# Editing a minibinder against a Hymenobacter immunity protein

The surface this binder covers is a mostly helical patch, with a loop near the N-terminus alongside it, mixing hydrophobic and charged side chains. It belongs to a contact-dependent growth inhibition system immunity protein from Hymenobacter, possibly one domain of it.

Target: MREVGLWPRLIEINYINLHETLNELEGRSFLAEAPTELIRKCIAYKKLPIGDLSVEQLRLLIGQNIGLPYLLPLAINMLAVDPLLEGDFYEGDLLMSVLRVDKDYWKEDIRNKKAVKAILELHKFRLQNEGIRELWQAIKVFEVA

Starting 81-residue binder: MNLENMTLLELMAEFADALKEIAESGSGREELAEVVKRLKEVAKKQGVSPESVARAYIIAFGEDIPEFSEEEILRILEEAQ

Folding the sequences together gives this model.
Amino acid sequence: MREVGLWPRLIEINYINLHETLNELEGRSFLAEAPTELIRKCIAYKKLPIGDLSVEQLRLLIGQNIGLPYLLPLAINMLAVDPLLEGDFYEGDLLMSVLRVDKDYWKEDIRNKKAVKAILELHKFRLQNEGIRELWQAIKVFEVA
Amino acid sequence: MNLENMTLLELMAEFADALKEIAESGSGREELAEVVKRLKEVAKKQGVSPESVARAYIIAFGEDIPEFSEEEILRILEEAQ
């Protein structure tokens, strides 16, 4: 019997939770008034199984600091394959959302912070040559923080 | 273990697990060789140098598996197949 590693794999963690929604994992939030388009999308996406979320849906939710413990492993797995994945706006906009996650969150999620740093190192030449200027600036800010 | 569809980061995690098994028990060198072979194949396809893989490994796993230096990791990655 092969010993299971001491390091949880990002895929295995996500797989355990892939059939659940953010409403189930974090509890439902309730708005008392008519939501904006952005809020309406967040409410709708929180009802989807997290394994079904698209690149754009992850970009949007992560950009709003929603579901970070569950969504960042999913995004990181995708970014490890292609760090310049594009949601609705530009190549690398998913990575941009990840890089902009609040510094206080990263203090509590060291493992995923290290995973993001590793992705940036693995793909540094592609990011430098093909990423938009704003992405490179965000990378510099993320790495010194 | 099925390595065919793993990303570089997942392969680095398998690499770290294999290294830790060797450090703890002295066994698992065949598993290490299999992981290294696949890791090098995927890295080459993506244009990622062995130096970048070794540095990224230290970033991701160096504090948790301190038995191997960046230089030792690079040497393992550069051994011929």
């Amino acid at each position: 019997m092969r010993e299971v590693g001491l390091w949880p794999r990002l895929i295995e963690i996500n797989y355990i939770n892939l059939h659940e929604t953010l409403n189930e994992l974090e509890g439902r939030s309730f708005l008392a008034e008519a939501p904006t388009e952005l809020i309406r999308k967040c409410i709708a996406y929180k009802k989807l199984p997290i394994g079904d979320l698209s690149v754009e849906q992850l970009r949007l939710l992560i950009g709003q600091n929603i579901g970070l413990p569950y969504l960042l492993p999913l995004a990181i797995n995708m970014l490890a394959v292609d760090p310049l994945l594009e949601g609705d706006f530009y190549e690398g906009d998913l990575l941009m959302s990840v890089l902009r996650v609040d510094k206080d969150y990263w203090k509590e999620d060291i493992r995923n912070k290290k995973a993001v740093k590793a992705i940036l190192e693995l793909h540094k030449f592609r990011l430098q040559n093909e990423g938009i200027r704003e992405l490179w600036q965000a990378i510099k800010v993320f790495e010194v923080a | 273990m099925n390595l065919e569809n793993m990303t570089l980061l997942e392969l680095m995690a398998e690499f770290a697990d294999a290294l830790k098994e060797i450090a703890e028990s002295g066994s698992g060198r065949e598993e290490l060789a299999e992981v290294v072979k696949r890791l090098k194949e995927v890295a080459k396809k993506q244009g990622v140098s062995p130096e970048s893989v070794a540095r990224a490994y230290i970033i991701a796993f160096g504090e948790d598996i301190p038995e191997f230096s960046e230089e030792e990791i690079l040497r393992i990655l550069e051994e011929a197949q």

All structures and outcomes here are computed predictions, untested by experiment. Each round makes substitutions in the best binder so far, the incumbent, and is compared with it.

## Round 1: F61Y

The thing to know about F61Y is that it strengthens the predicted interaction, so it carries forward. In binder helix 3, Phe61 rests against target Trp7, whereas Tyr61, with its added hydroxyl, only grazes target Pro8 and Leu10. These contacts don't explain the gain.

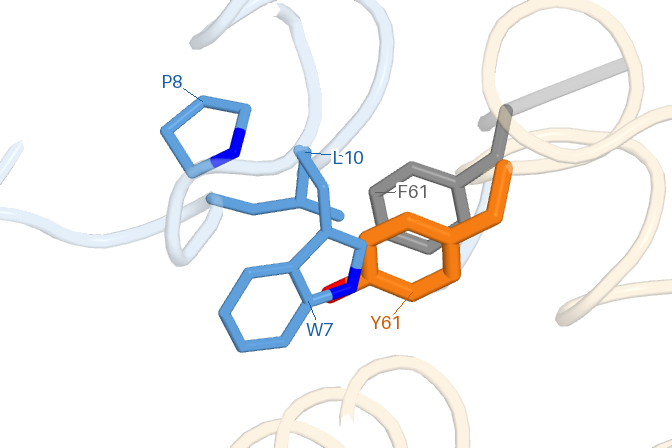
F61Y near target Trp7, Pro8 and Leu10, with the old side chain gray, the new one orange and target residues blue. Each close-up shows one of several predicted models, with close polar atoms joined by dashes; the text counts only contacts that most of the models share.

## Round 2: Y61R

Y61R sends predicted affinity sharply down. Arg61 finds no lasting partner, and the binder repositions, losing contacts that include its Glu14 salt bridge to target Arg9. An aromatic ring may support this arrangement better than a flexible, charged chain.

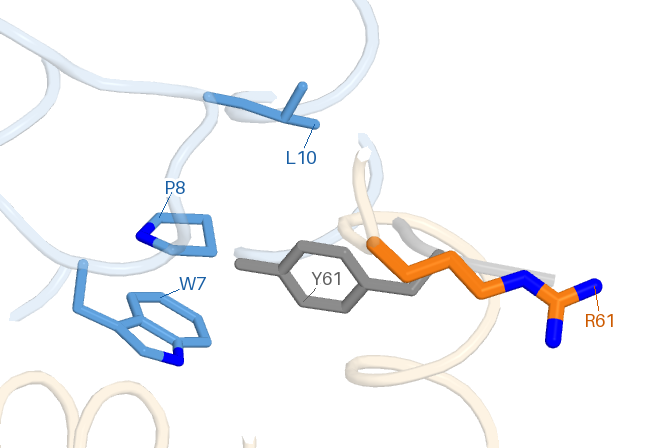
Y61R with target Trp7, Pro8 and Leu10.

## Round 3: L9Y and D64W

This variant's predicted affinity sinks far below the incumbent's. In binder helix 1, Leu9 meets target Ile11, Ala80 and Ile119; Tyr9 keeps Ala80 but trades the isoleucines for Trp7 and Pro8. Binder position 64 goes from brushing target Lys114 to brushing Arg2. Lost aliphatic packing is a plausible cause, though neither substitution is isolated.

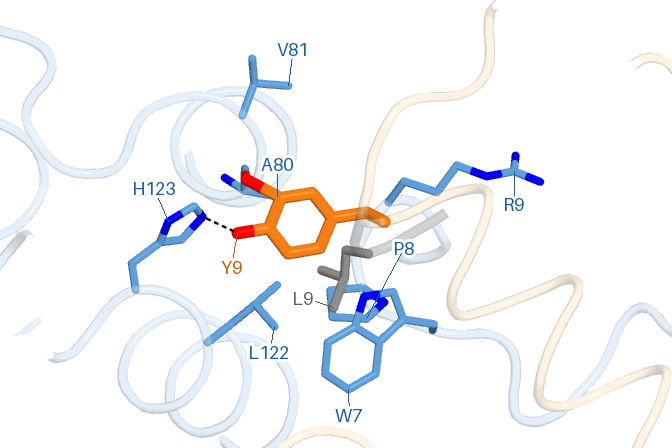
L9Y amid target Trp7, Pro8, Arg9, Ala80, Val81, Leu122 and His123.

## Round 4: R55L

R55L greatly weakens the modelled interaction. Both side chains lie against target Glu121 from binder helix 3. Arginine's positive charge may suit that acidic neighbour better, although no salt bridge is seen.

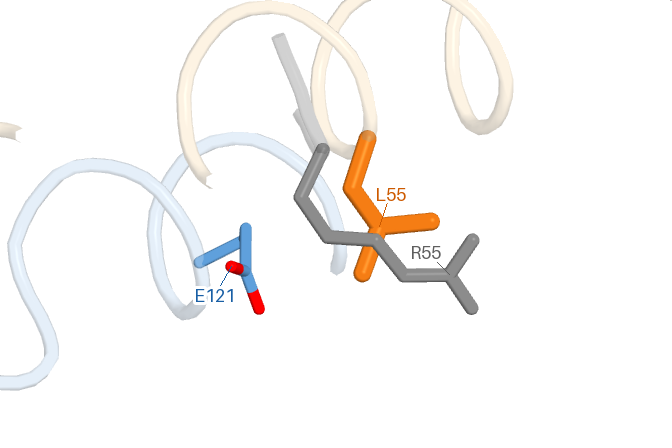
R55L beside target Glu121.

## Round 5: E63R and D64N

Predicted affinity drops steeply with E63R and D64N. Binder Arg63 gives up glutamate's salt bridge to target Lys114, position 64 moves its light contact from Lys114 to Val4, and the binder sits differently. Repulsion between arginine and lysine could contribute, but the two effects can't be separated.

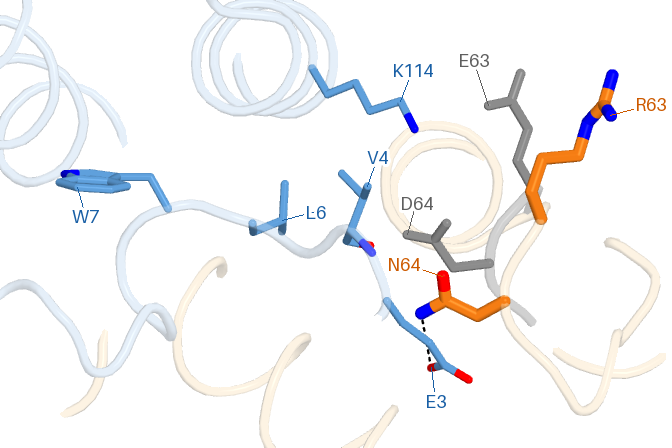
E63R and D64N with target Glu3, Val4, Leu6, Trp7 and Lys114.

## Round 6: A56M

The A56M variant is expected to bind far more weakly than the incumbent. In binder helix 3, Ala56 nestles against target Ala118, Glu121 and Leu122. Methionine loses Ala118, while binder Leu9 and Met12 lose target Ile119 and Leu122 respectively. The longer side chain probably props the surfaces apart.

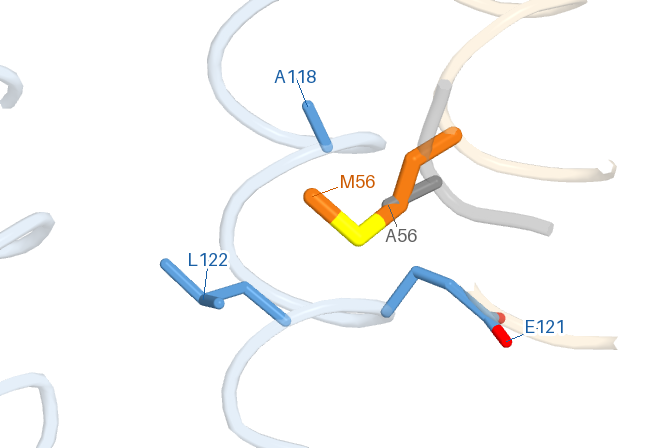
A56M facing target Ala118, Glu121 and Leu122.

## Round 7: L8M and E63Y

Together, L8M and E63Y weaken the predicted interaction. Binder Leu8 only skims target Leu122 and His123, and Met8 settles more fully on Leu122. Binder Tyr63 loses the salt bridge to target Lys114 and gains nothing. Either substitution could be responsible.

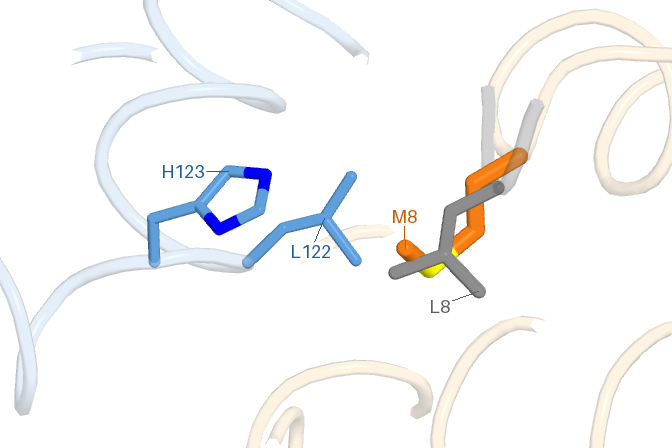
L8M near target Leu122 and His123.

## Round 8: E10Q and E14Q

Computed affinity goes down with E10Q and E14Q, which remove two charges from binder helix 1. Position 10 still grazes target Asn77, but Gln14 loses the salt bridge to target Arg9. Less acidity near that arginine may be the cost.

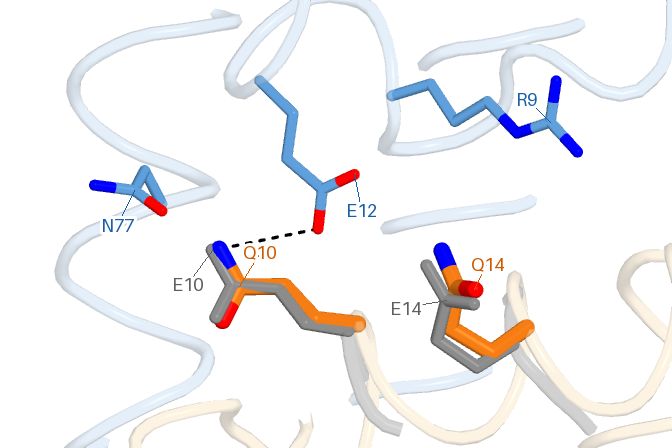
E10Q and E14Q with target Arg9, Glu12 and Asn77.

## Round 9: Q46K and R55V

This pair's predicted affinity falls well below the incumbent's. Beforehand, binder Gln46 brushes target His123 and Arg55 leans on target Glu121. The variant can't be placed reliably, so its contacts are unknown, though the result fits the earlier cost of replacing Arg55.

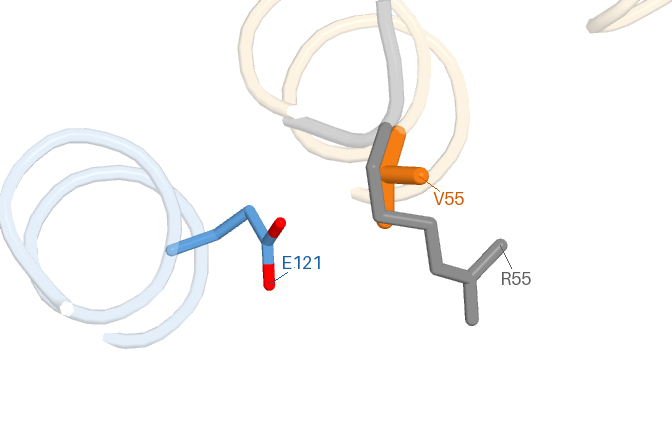
R55V with target Glu121.

## Round 10: I59S

What matters about I59S is that it severely weakens the predicted interaction. In binder helix 3, Ile59 lies across target Lys117 and Glu121, while serine hardly reaches Lys117. Charged residues have hydrocarbon stems, and isoleucine probably earns its place by covering them.

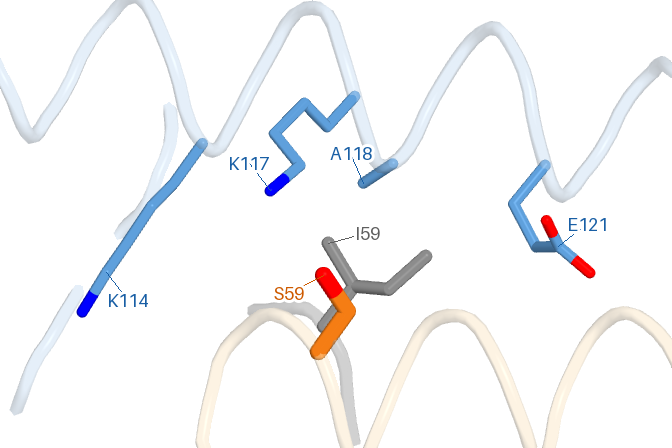
I59S opposite target Lys114, Lys117, Ala118 and Glu121.

## Round 11: Q46G

Q46G lowers predicted affinity. Glycine removes the light contact between binder helix 2 and target His123, and its flexibility may also loosen that helix.

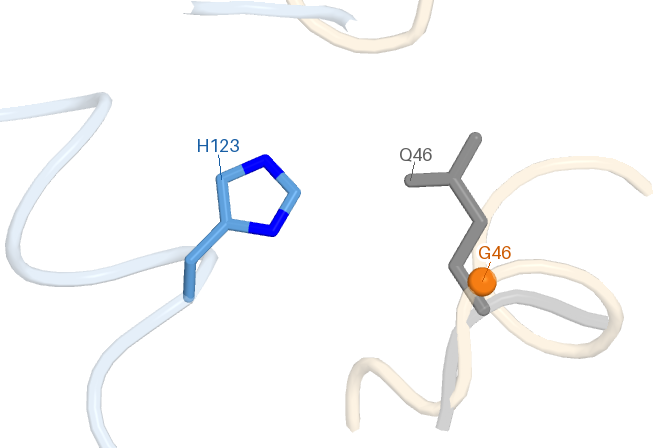
Q46G near target His123.

## Round 12: T7N and V53T

This variant's predicted affinity rises above the incumbent's, and both substitutions are kept. In the binder loop before helix 1, Thr7 rests on target Val81; Asn7 instead hydrogen bonds to Asn77 and contacts Ala80. Binder position 53 grazes target Leu122 either way, and neighbouring Ser52 now meets it too. The amide pairing is an appealing explanation, but T7N is never tested alone.

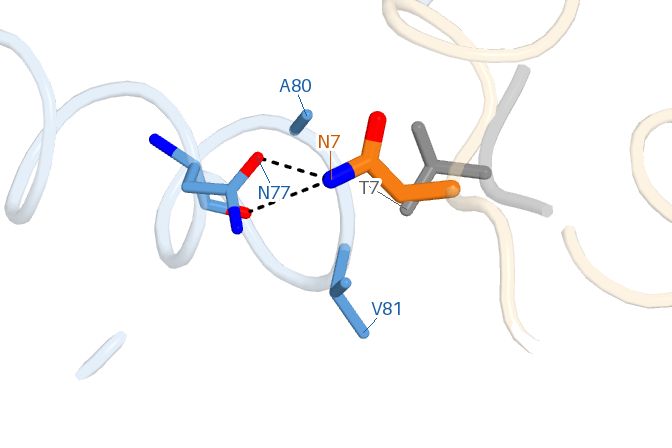
T7N with target Asn77, Ala80 and Val81.

## Round 13: E10D and A56S

E10D with A56S weakens the modelled interaction. Binder position 10 keeps its faint contacts with target Arg9 and Asn77. Binder Ser56 stays against target Glu121 and Leu122 and hydrogen bonds to the Ala118 backbone. That bond may not repay burying a hydroxyl, though Asp10 could share the blame.

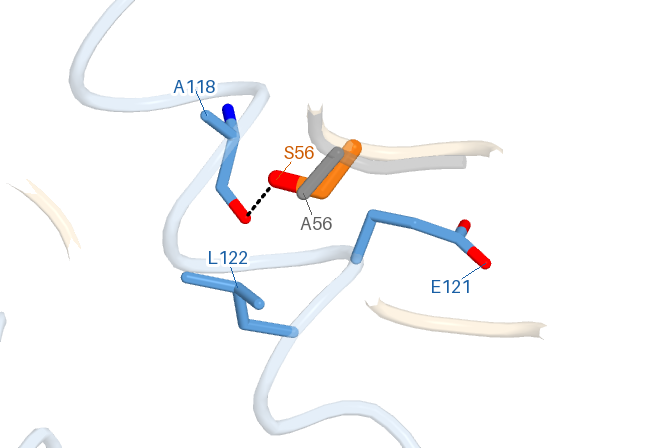
A56S facing target Ala118, Glu121 and Leu122.

## Round 14: I65V

Predicted affinity is about flat for I65V, so Ile65 stays. Both residues reach target Trp7 from the binder loop after helix 3, suggesting the extra carbon adds little.

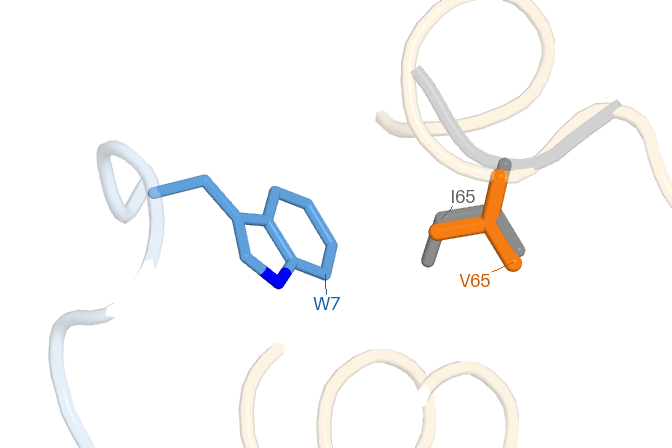
I65V beside target Trp7.

## Round 15: D17E and A60L

This variant is expected to bind more tightly and becomes the incumbent. Binder Glu17 keeps aspartate's salt bridge to target Arg9 but leaves Trp7. Binder position 60 trades target Leu10 for Lys114 and Ala118, plausibly filling space along that helix.

Binder Gln46 also settles against target His123, and Ser52 hydrogen bonds to target Glu121, while helix 1 loses some packing. The credit belongs to the pair.

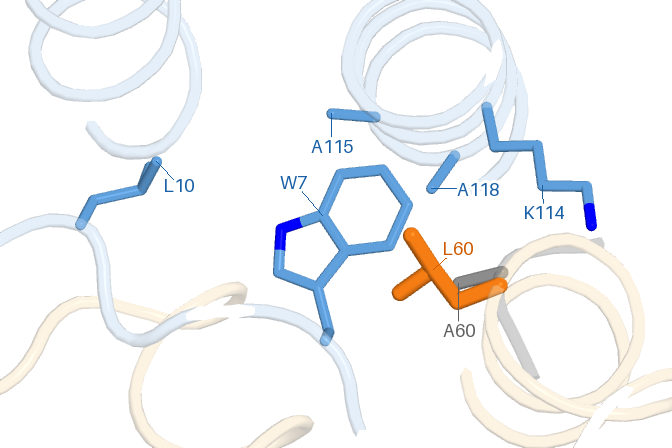
A60L among target Trp7, Leu10, Lys114, Ala115 and Ala118.

## Round 16: E63L

E63L leaves the predicted interaction essentially alone and isn't adopted. The binder's salt bridge to target Lys114 becomes a glancing contact. That bridge seems dispensable here, which cautions against blaming its loss alone in rounds 5 and 7.

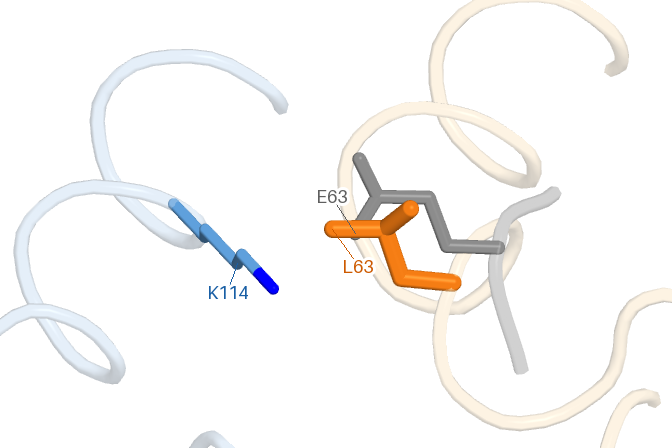
E63L beside target Lys114.

## Round 17: E10L and A56V

Computed affinity plunges with E10L and A56V. Binder position 10 moves its light contact from target Asn77 to Trp7 and Ile11. Binder Val56 adds target Glu121 to Ala118 and Leu122, but the binder shifts, with Gln46 leaving target His123 and Ile59 leaving Glu121. Crowding at 56 would fit the methionine result, though Leu10 may contribute.

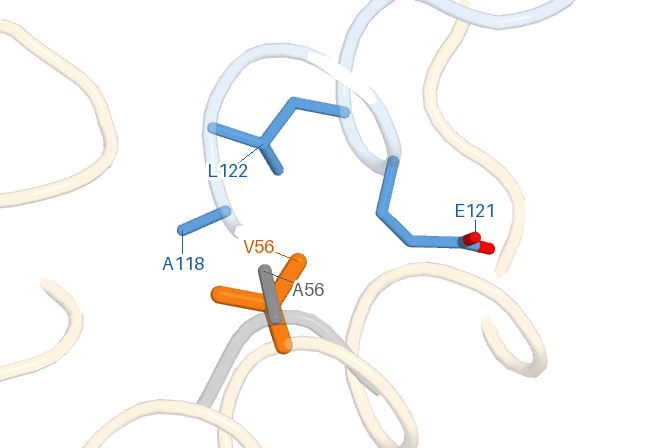
A56V facing target Ala118, Glu121 and Leu122.

## Round 18: E14M and V48S

This variant's predicted affinity stays roughly level, and the incumbent stands. Binder Glu14 has no stable partner by now, and Met14 reaches target Trp7. In the binder loop before helix 3, Ser48 keeps valine's contact with target Leu122 and adds a hydrogen bond to its backbone. The additions bring no clear net benefit.

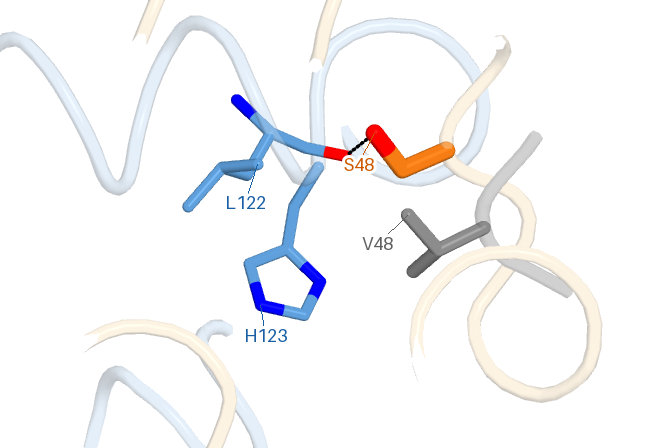
V48S near target Leu122 and His123.

## Round 19: V48R and D64E

V48R with D64E weakens the predicted interaction considerably. Binder Arg48 keeps target Leu122 and hydrogen bonds to its backbone and to His123, while position 64 stays unengaged. However, binder Gln46 loses target His123 and Asn7 loses Ala80. The bulky arginine may displace more useful contacts, but it isn't tested alone.

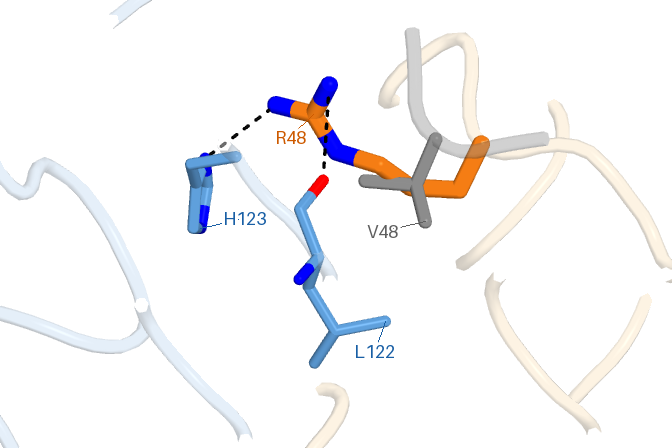
V48R near target Leu122 and His123.

## The resulting design and what this target wants

The best design comes from round 15 and carries T7N, D17E, V53T, A60L and F61Y. It is predicted to bind far better than the start, with a confidently modelled interface.

Final binder: MNLENMNLLELMAEFAEALKEIAESGSGREELAEVVKRLKEVAKKQGVSPESTARAYIILYGEDIPEFSEEEILRILEEAQ

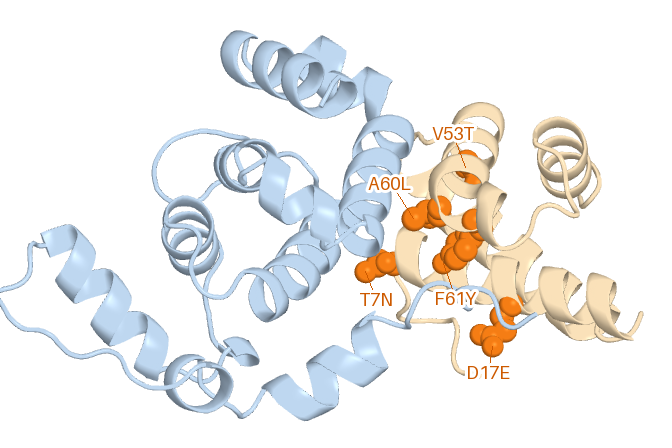
The final complex, with the target pale blue, the binder pale orange and side chains that differ from the start as orange spheres.

The predictions favor a close fit of binder helix 3 along the target helix from Lys114 to His123. That means a small alanine at 56, hydrophobic bulk at 59 and probably 60, and arginine at 55, with Ser52 hydrogen bonding to target Glu121. At 61 they favor tyrosine, for reasons the contacts leave unclear.

Elsewhere, the favored binder has Leu9 against target Ala80 and Ile119, Asn7 paired with target Asn77, an acid at 17 for target Arg9, and Gln46 beside target His123. Several of these preferences rest on paired substitutions. Binder positions 63 and 65 tolerate leucine and valine respectively, and Met14 with Ser48 is about neutral.

The predictions argue against enlarging binder position 56, cutting back 59 or 46, replacing Arg55 with an aliphatic residue, and putting arginine at 61. They also advise caution with bulk at 9 or 48, and with judging a substitution by its new hydrogen bonds without checking what its neighbours lose.